# Fitting an antibody to the polar face of an F5/8 type C domain

A protein surface rich in serine, threonine and asparagine poses an awkward chemical problem. It offers many hydrogen bonds, but water already satisfies them, and a binder must make up for each one it displaces. The site considered here, on an F5/8 type C domain-containing protein from a Planctomycetaceae bacterium, mixes such residues with scattered charges and nonpolar groups across strands and loops.

The target sequence is: MAGELTPLVLLPRYSTFVGTSTGGAGKEYVTIAMDVTEFERAILNCWRGKLLGTSPTFGLTFQESSDQQTWSTCAGTNVSAYDPGEETEGQASATISKQWFRVKVVLGGTAPAATCWAVGFLERRLS

The starting binder is an antibody Fv: VH: QVQLVQSGAEVKKPGASVKVSCKASGYTFTNSLLHWVRQAPGQGLEYMGWINLDDGDTNYAQKFQGRVTMTRDTSISTVYMEVRRLRSDDTAVYYCATDYHNDDVWGQGTLVTVSS VL: DIVMTQSPSSLSASVGDRVTITCRASQNIYSFLHWYQHEPGKAPKLLIYAASRLQGGVTSRFSGSGSGTDFTLTISTLQPEDFATYYCLQYYGKLYTFGGGTKVDIK

Structure prediction before any mutation:
Amino acid sequence: MAGELTPLVLLPRYSTFVGTSTGGAGKEYVTIAMDVTEFERAILNCWRGKLLGTSPTFGLTFQESSDQQTWSTCAGTNVSAYDPGEETEGQASATISKQWFRVKVVLGGTAPAATCWAVGFLERRLS
Amino acid sequence: QVQLVQSGAEVKKPGASVKVSCKASGYTFTNSLLHWVRQAPGQGLEYMGWINLDDGDTNYAQKFQGRVTMTRDTSISTVYMEVRRLRSDDTAVYYCATDYHNDDVWGQGTLVTVSS
Amino acid sequence: DIVMTQSPSSLSASVGDRVTITCRASQNIYSFLHWYQHEPGKAPKLLIYAASRLQGGVTSRFSGSGSGTDFTLTISTLQPEDFATYYCLQYYGKLYTFGGGTKVDIK
């Protein structure tokens, strides 16, 4: 009833991303947009392994859109590259206020590479 | 590698406004939220709200609704937090902080003193 | 708003003591809770994230447990540098909320 949970796999295990760019804004990857009209939150367990590359950076963010053209980061938490030489994991909560939802992975540095996953639940909107 | 640097201390009179800046370096400021927290003398930490660095959207805790405005200038990686109609109980150290889970990145704090 | 009730508000302890601090949320927040250590004049320092995960660079004397509505921070063997104020923070909601804080003083 309140906050019914629907299983979600955004990034399955062994999702591996590589970049060939040298420095700058980094290489971006996005998932296909998902219609999340009936949901108000994504509750996610996230993991990333050690970052490879020279001076690597990593961003795993959750984005929403009303029109699939303009995307912005959901309110809540993001997973970052705080300590690139260590794996890290945790939970993330992404507040959903728009119809379309996706994950964005951003890799920076020289020849960066990362393996990650993001799985969890969509919490159904009450009303 | 992420660093937040805030503007210097301010002394203001009741009724005035104060605008504190928070300049980010690194890759966190365009794909995240930036949060503001304050601590009045002898008080606990108080959450004020956030600004979405992608689109400039804001959300303020109820206590601050109508008196606080947060804005950003993405060209210089800077967020501004303004408190209007200052009262003596707005005397506090104001902090900005990143929206990364397990990150420990806070600005150094900005003391705002409101006295007549 | 999600209300975080932190207890005790203060405690006195000696070096070597085991210290336990609790937070209770007004609703289920799963494990979306951080523990911070704070000294006046400095920025807060993250100790425990996601209720139970030790932040990098933080001594293993600190541990966190709990989920849902009840959460605990434990300092296994109190050291001189641990005399500070501790806060829980929920980040499940659209807006975050701190607990009232627990000041740990020298006995």
């Amino acid at each position: 009833m309140a906050g019914e949970l629907t299983p979600l796999v955004l990034l399955p295990r062994y999702s591996t991303f590589v970049g060939t760019s040298t420095g700058g804004a980094g290489k971006e990857y996005v998932t296909i947009a998902m219609d999340v009209t009936e949901f108000e939150r994504a509750i996610l367990n996230c993991w990333r392994g050690k970052l490879l590359g020279t001076s690597p950076t990593f961003g795993l963010t959750f984005q929403e859109s009303s029109d699939q053209q303009t995307w912005s980061t959901c309110a809540g938490t993001n997973v970052s590259a705080y300590d690139p030489g260590e794996e890290t994991e945790g939970q993330a909560s992404a507040t959903i206020s728009k119809q379309w939802f996706r994950v964005k992975v951003v890799l920076g540095g020289t020849a960066p590479a990362a393996t990650c996953w993001a799985v969890g639940f969509l919490e159904r909107r009450l009303s | 590698q992420v660093q937040l640097v805030q503007s210097g201390a301010e002394v203001k009179k009741p009724g005035a406004s104060v605008k504190v800046s928070c300049k980010a370096s690194g890759y966190t400021f365009t794909n995240s939220l930036l949060h503001w927290v304050r601590q009045a003398p002898g008080q606990g930490l108080e959450y004020m709200g956030w600004i979405n660095l992608d689109d400039g959207d804001t959300n303020y805790a109820q206590k601050f609704q109508g008196r606080v405005t947060m804005t950003r200038d993405t060209s210089i990686s800077t967020v501004y937090m303004e408190v209007r109609r200052l009262r003596s109980d707005d005397t506090a150290v104001y902090y900005c902080a990143t929206d990364y889970h397990n990150d420990d990145v806070w600005g150094q704090g900005t003391l705002v003193t409101v006295s007549s | 708003d999600i209300v975080m009730t932190q207890s005790p508000s203060s405690l006195s302890a000696s070096v070597g003591d085991r210290v336990t601090i609790t937070c209770r949320a007004s609703q289920n927040i799963y494990s979306f809770l951080h523990w911070y250590q704070h000294e006046p004049g400095k920025a807060p320092k993250l100790l425990i994230y996601a209720a139970s995960r030790l932040q990098g660079g933080v001594t293993s004397r600190f541990s966190g447990s709990g989920s849902g509505t009840d959460f605990t921070l434990t300092i296994s063997t109190l050291q001189p540098e641990d005399f500070a104020t501790y806060y829980c923070l929920q980040y499940y909601g659209k807006l975050y909320t701190f607990g009232g804080g627990t000041k740990v003083d020298i006995k």

All structures and binding outcomes here are computed predictions, not measurements. Binder residues carry the prefix HC for the heavy chain or LC for the light chain, and unprefixed residues belong to the target. Numbering is sequential along each chain and follows no antibody scheme.

In the starting model, CDR-H2 meets the target loop at S72, T73 and A75, while CDR-H3 lies by V79, S80 and G90. The light chain covers the strands around R41, I43 and Q91 to S93. This design is the first running best.

## 1. HC H101G and LC R53K

With HC H101G and LC R53K applied, predicted binding to the target is roughly maintained. In CDR-H3, the histidine rests against V79 and G90, whereas glycine only skims N78 to A81. In CDR-L2, the arginine's packing against E89 gives way to a hydrogen bond from lysine to that residue's backbone. HC N31 also loses its backbone hydrogen bond to N78.

The histidine may contribute little, or the changes may offset each other. Neither substitution is kept.

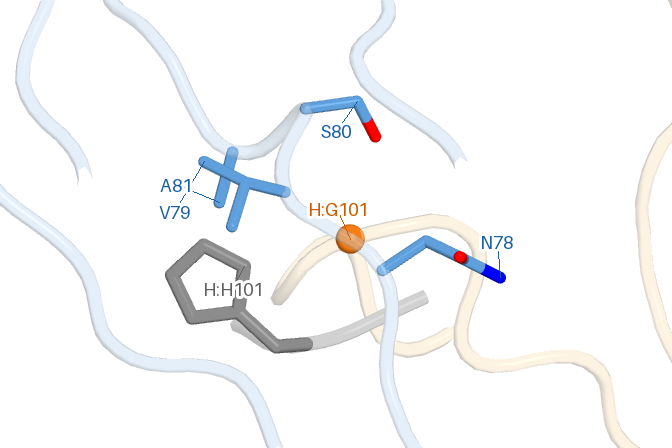
HC H101G near target N78, V79, S80 and A81, with the old binder laid onto the new pose, the old side chain gray, the new residue orange and target residues blue. These views use one predicted model apiece and draw its polar contacts as dashes; the discussion ignores those that don't recur across predictions.

## 2. LC Y92L

LC Y92L makes the antibody a stronger binder in the prediction. This CDR-L3 tyrosine lies against R41, hydrogen bonds to R41 and E123, and bonds through its backbone to R41 and S93. Leucine retains only the packing against R41. The pose shifts, and LC R53 no longer rests on E89.

Exposed hydrogen bonds often gain little over bonds to water, so a compact nonpolar group may suit the arginine's hydrocarbon stem better. The benefit could also come from the altered pose. LC Y92L enters the running best.

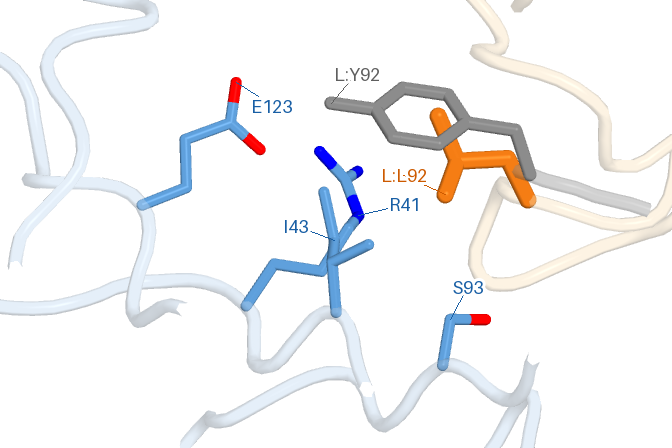
LC Y92L beside target R41, I43, S93 and E123.

## 3. HC D99Q, HC H101R and LC L92Y

The modelled affinity of the HC D99Q, HC H101R and LC L92Y candidate is lower than that of the running best. In CDR-H3, glutamine gives up the aspartate's faint contact with T77 and N78. Arginine replaces a histidine that now only brushes Y82, and it hydrogen bonds to T57 and, through its backbone, to S80. The restored tyrosine bonds to R41 and E123 again, and the LC S31 backbone bonds to Q91.

Added hydrogen bonds thus guarantee nothing. Undoing the leucine is a plausible cause of the decline, though the heavy-chain substitutions may share in it. The candidate is dropped.

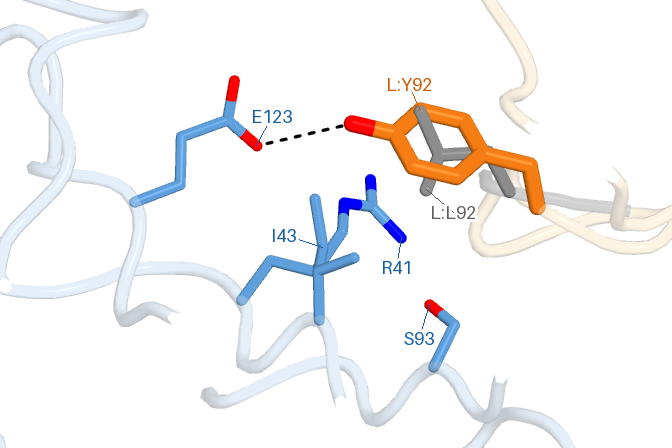
LC L92Y with target R41, I43, S93 and E123.

## 4. HC N31M, HC H101K and LC F32R

With HC N31M, HC H101K and LC F32R applied, binding is expected to be greatly reduced. Beforehand, HC N31 in CDR-H1 grazes T61, HC H101 grazes Y82, and LC F32 in CDR-L1 sits against I43, Q91, A92 and S93.

The candidate cannot be placed reliably on the target, so its new contacts are unknown. Burying an arginine where the phenylalanine sat could be costly, but that is an inference and no substitution is isolated. The running best stands.

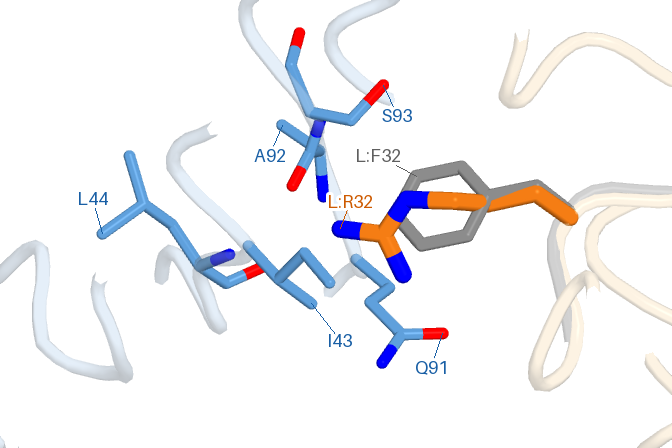
LC F32R, with the variant laid onto the earlier design's pose, near target I43, L44, Q91, A92 and S93.

## 5. HC N31D and LC S31E

HC N31D and LC S31E leave the antibody about as good a binder, by prediction. The aspartate trades the asparagine's marginal contact with T61 for a salt bridge to K104. In CDR-L1, where serine only approaches Q91, glutamate makes a backbone hydrogen bond to it.

Charged groups pay to shed water, which may cancel what the salt bridge offers. Neither substitution is carried forward.

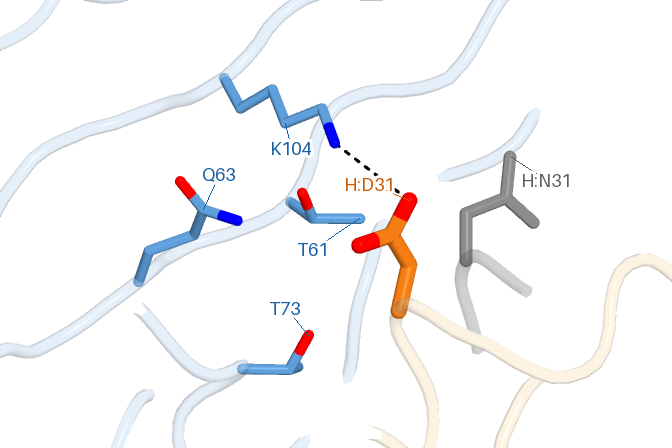
HC N31D among target T61, Q63, T73 and K104.

## 6. HC D99E and LC L92Y

Compared with the running best, the HC D99E and LC L92Y candidate has lower computed affinity. The longer glutamate reaches N78, lying against it and bonding to its backbone, where aspartate makes only slight contact. Tyrosine again adds hydrogen bonds to R41 and E123. The pose shifts, HC D55 forms a salt bridge with K98, and HC H101 engages T57.

These gains do not explain the loss, although it agrees with the earlier preference for leucine at LC position 92. Both substitutions are discarded.

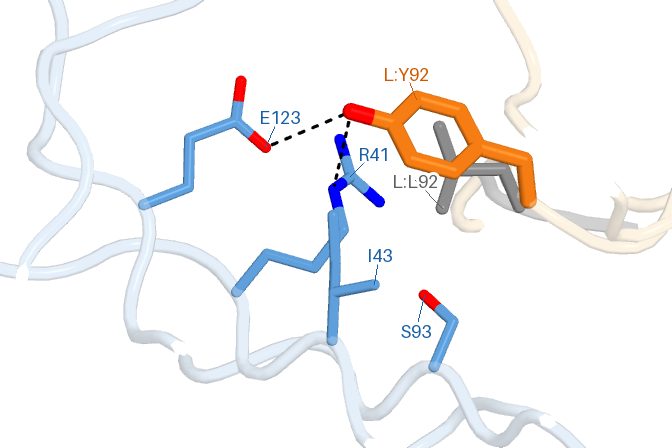
LC L92Y near target R41, I43, S93 and E123.

## 7. HC Y100R and HC N102L

With HC Y100R and HC N102L in CDR-H3, modelled binding is essentially maintained. The tyrosine has no consistent target partner, while arginine lies against Y82 and hydrogen bonds to it. Meanwhile, leucine loosens the contact that asparagine makes with S80.

A gain may balance a loss, or both may be minor. The running best is unchanged.

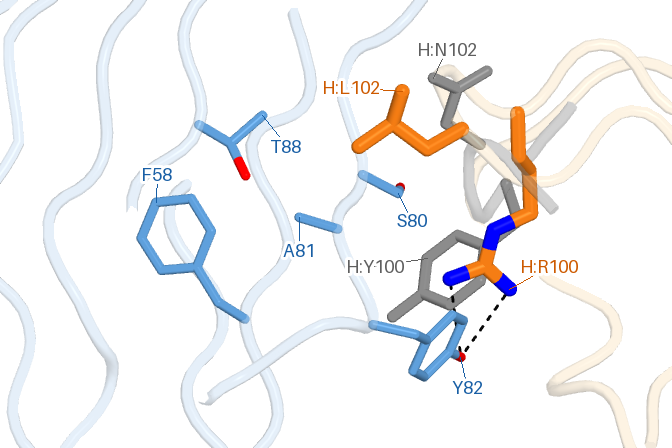
HC Y100R and HC N102L with target F58, S80, A81, Y82 and T88.

## 8. HC D57E, HC H101L and LC F32L

HC D57E, HC H101L and LC F32L yield a much stronger predicted binder. Neither acid at HC position 57, in CDR-H2, holds a contact with the target. HC L101 exchanges the histidine's glancing contact with Y82 for packing against T77 and G90, and its backbone hydrogen bonds to the backbone of N78. LC L32 keeps the phenylalanine's partners, I43 and Q91 to S93.

Elsewhere, the backbones of HC S32 and LC S31 bond to T73 and Q91 respectively, and LC A50 meets G90. Because glycine has no side chain, G90 leaves room for a close nonpolar neighbour. The leucines may let the surfaces settle together, though no substitution can be credited alone. All three join the running best.

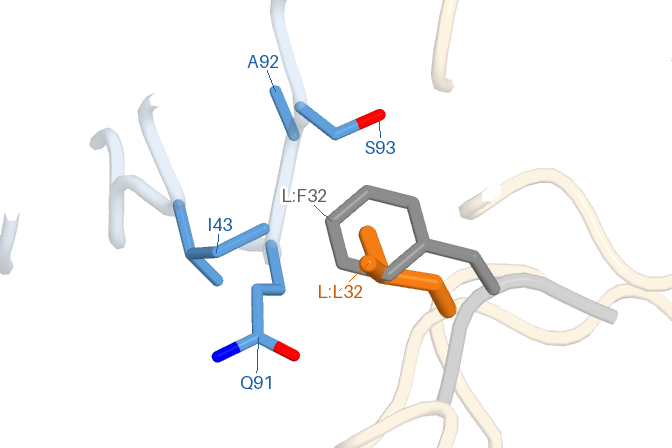
LC F32L against target I43, Q91, A92 and S93.

## 9. HC D99H and HC Y100G

The predicted affinity of the HC D99H and HC Y100G candidate is higher than that of the running best. Before the change, HC D99 lies against N78 and shares a backbone hydrogen bond with it, while HC Y100 rests on Y82. Both replacements only skim the loop around T77 and N78. LC Q55 gains contact with Y82, and HC S32 loses its bond to T73.

The thinner direct contacts do not explain the improvement. Glycine may allow CDR-H3 a more comfortable shape, but its effect cannot be separated from the histidine's. Both are carried forward.

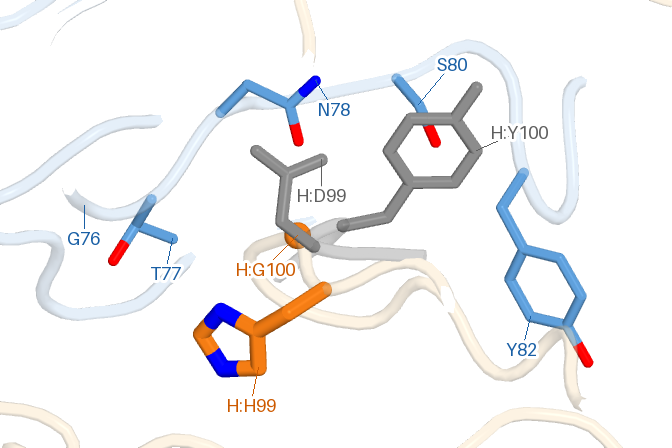
HC D99H and HC Y100G beside target G76, T77, N78, S80 and Y82.

## 10. HC S32R

With HC S32R applied, binding is expected to stay about the same. The CDR-H1 serine lightly touches T73 and N78. Arginine does likewise and extends toward S80 without forming a firm interaction.

This suggests a peripheral position with room to spare and no acidic partner for the charge. Serine stays.

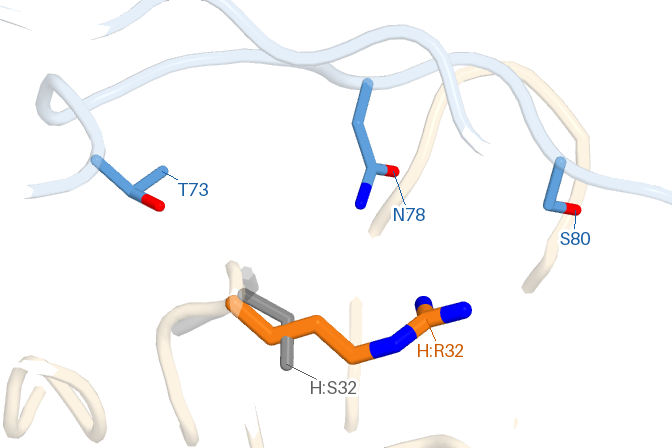
HC S32R near target T73, N78 and S80.

## 11. HC W50V

HC W50V leaves a roughly equal binder in the model. The CDR-H2 tryptophan leans on A75, which the shorter valine does not reach. LC K94 gains contact with A75, while HC N31 loses a hydrogen bond to K104 and LC Q55 parts from Y82.

The large ring appears dispensable, perhaps because the lysine partly replaces it. With no clear gain, the running best keeps tryptophan.

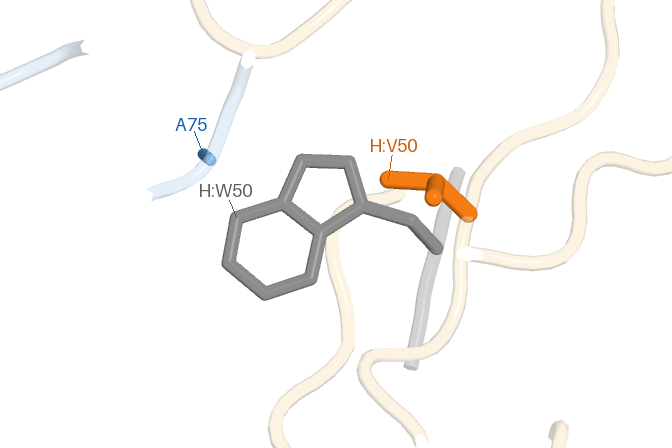
HC W50V beside target A75.

## 12. HC G100T and LC Y91L

For the HC G100T and LC Y91L candidate, computed affinity is below that of the running best. Threonine adds a hydrogen bond to S80 that glycine lacks. In CDR-L3, leucine retains the backbone bond to S93 but loses the tyrosine's packing against T77 and its hydrogen bond to the Q91 backbone. HC L101 gains contact with Q91, and LC Q55 leaves Y82.

The tyrosine's ring and hydroxyl may both be useful here, or the loss of glycine may constrain CDR-H3. Neither substitution is kept.

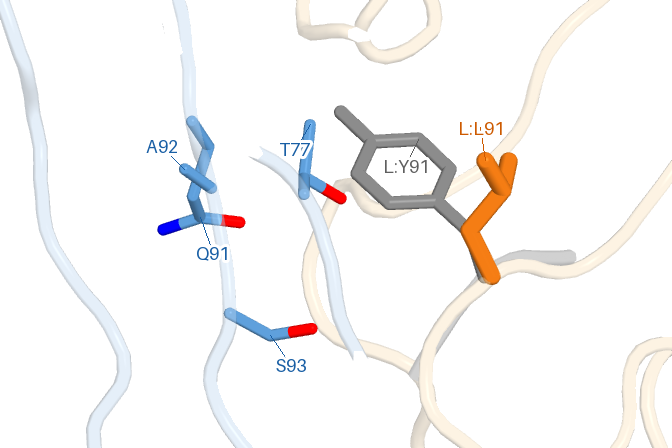
LC Y91L with target T77, Q91, A92 and S93.

## 13. HC G100H, HC L101Y and HC D103T

With HC G100H, HC L101Y and HC D103T applied, predicted binding is reduced. Leucine fits against T77, V79 and G90 and pairs its backbone with that of N78, but tyrosine retains only G90. Histidine adds packing against S80, while threonine loses the aspartate's weak contacts with S80 and Y82. LC Y49 and LC Q55 come away from T88 and Y82.

Bulkier rings may unseat CDR-H3, although the individual effects are unresolved. The running best stands.

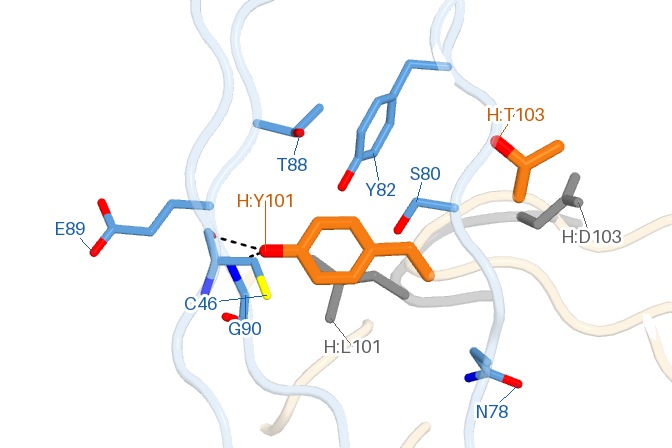
HC L101Y and HC D103T near target N78, S80, Y82, T88 and G90.

## 14. LC L32F and LC L92Y

LC L32F and LC L92Y leave the antibody a far weaker binder, as modelled. Phenylalanine touches the same residues as leucine, and tyrosine restores its bonds to R41 and E123 while reaching I43. Their neighbours lose out: LC Y30 no longer bonds to E123, LC S31 stops packing against Q91, and LC Y91 loses its backbone bond to S93.

Together, the larger rings may keep the surrounding loops from seating closely. Both leucines are retained.

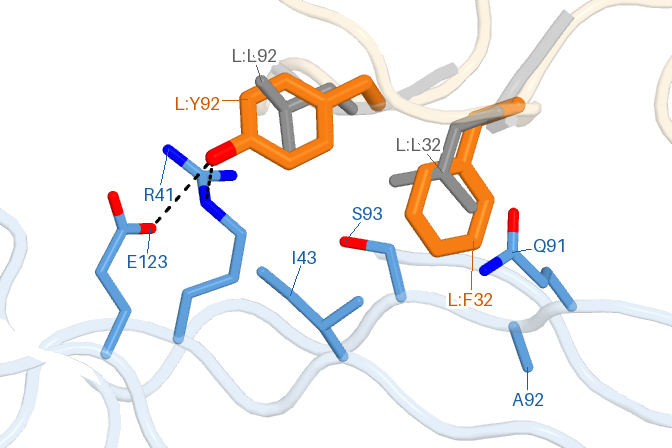
LC L32F and LC L92Y with target R41, I43, Q91, A92, S93 and E123.

## The resulting design and what the target favors

The overall best is candidate 9, predicted to bind far better than the start, with a confidently modelled interface. It carries HC D57E, HC D99H, HC Y100G, HC H101L, LC F32L and LC Y92L.

Its sequence is: VH: QVQLVQSGAEVKKPGASVKVSCKASGYTFTNSLLHWVRQAPGQGLEYMGWINLDDGETNYAQKFQGRVTMTRDTSISTVYMEVRRLRSDDTAVYYCATHGLNDDVWGQGTLVTVSS VL: DIVMTQSPSSLSASVGDRVTITCRASQNIYSLLHWYQHEPGKAPKLLIYAASRLQGGVTSRFSGSGSGTDFTLTISTLQPEDFATYYCLQYLGKLYTFGGGTKVDIK

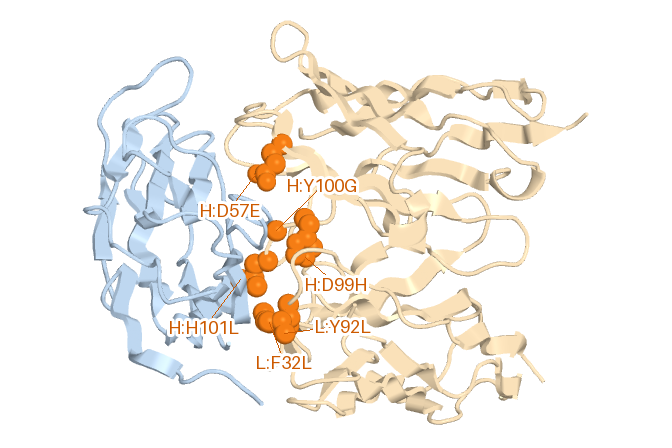
The whole final complex, with the target pale blue, the binder pale orange and side chains that differ from the start as orange spheres.

The predictions favor medium-sized aliphatic side chains at the main packing sites: LC L92 against R41, LC L32 against I43 and Q91 to S93, and HC L101 against T77, V79 and G90. Only LC L92 is supported by an isolated substitution. The favored design also pairs HC H99 with a small HC G100 and keeps the aromatic LC Y91 between T77 and the Q91 backbone.

Polar contacts surround this packing. HC N52, HC D54 and HC D55 hold S72 and T73, HC N102 bonds to T88, LC Y30 bonds to E123, and LC R53 pairs with E89, though none of these is tested alone. HC positions 32 and 50 each tolerate a large change in size.

The predictions disfavor tyrosine at LC position 92, especially alongside phenylalanine at LC position 32. They also disfavor the combinations that put arginine at LC position 32, or a positive charge or tyrosine at HC position 101. On this polar site, they reward a close fit more reliably than an extra hydrogen bond or salt bridge.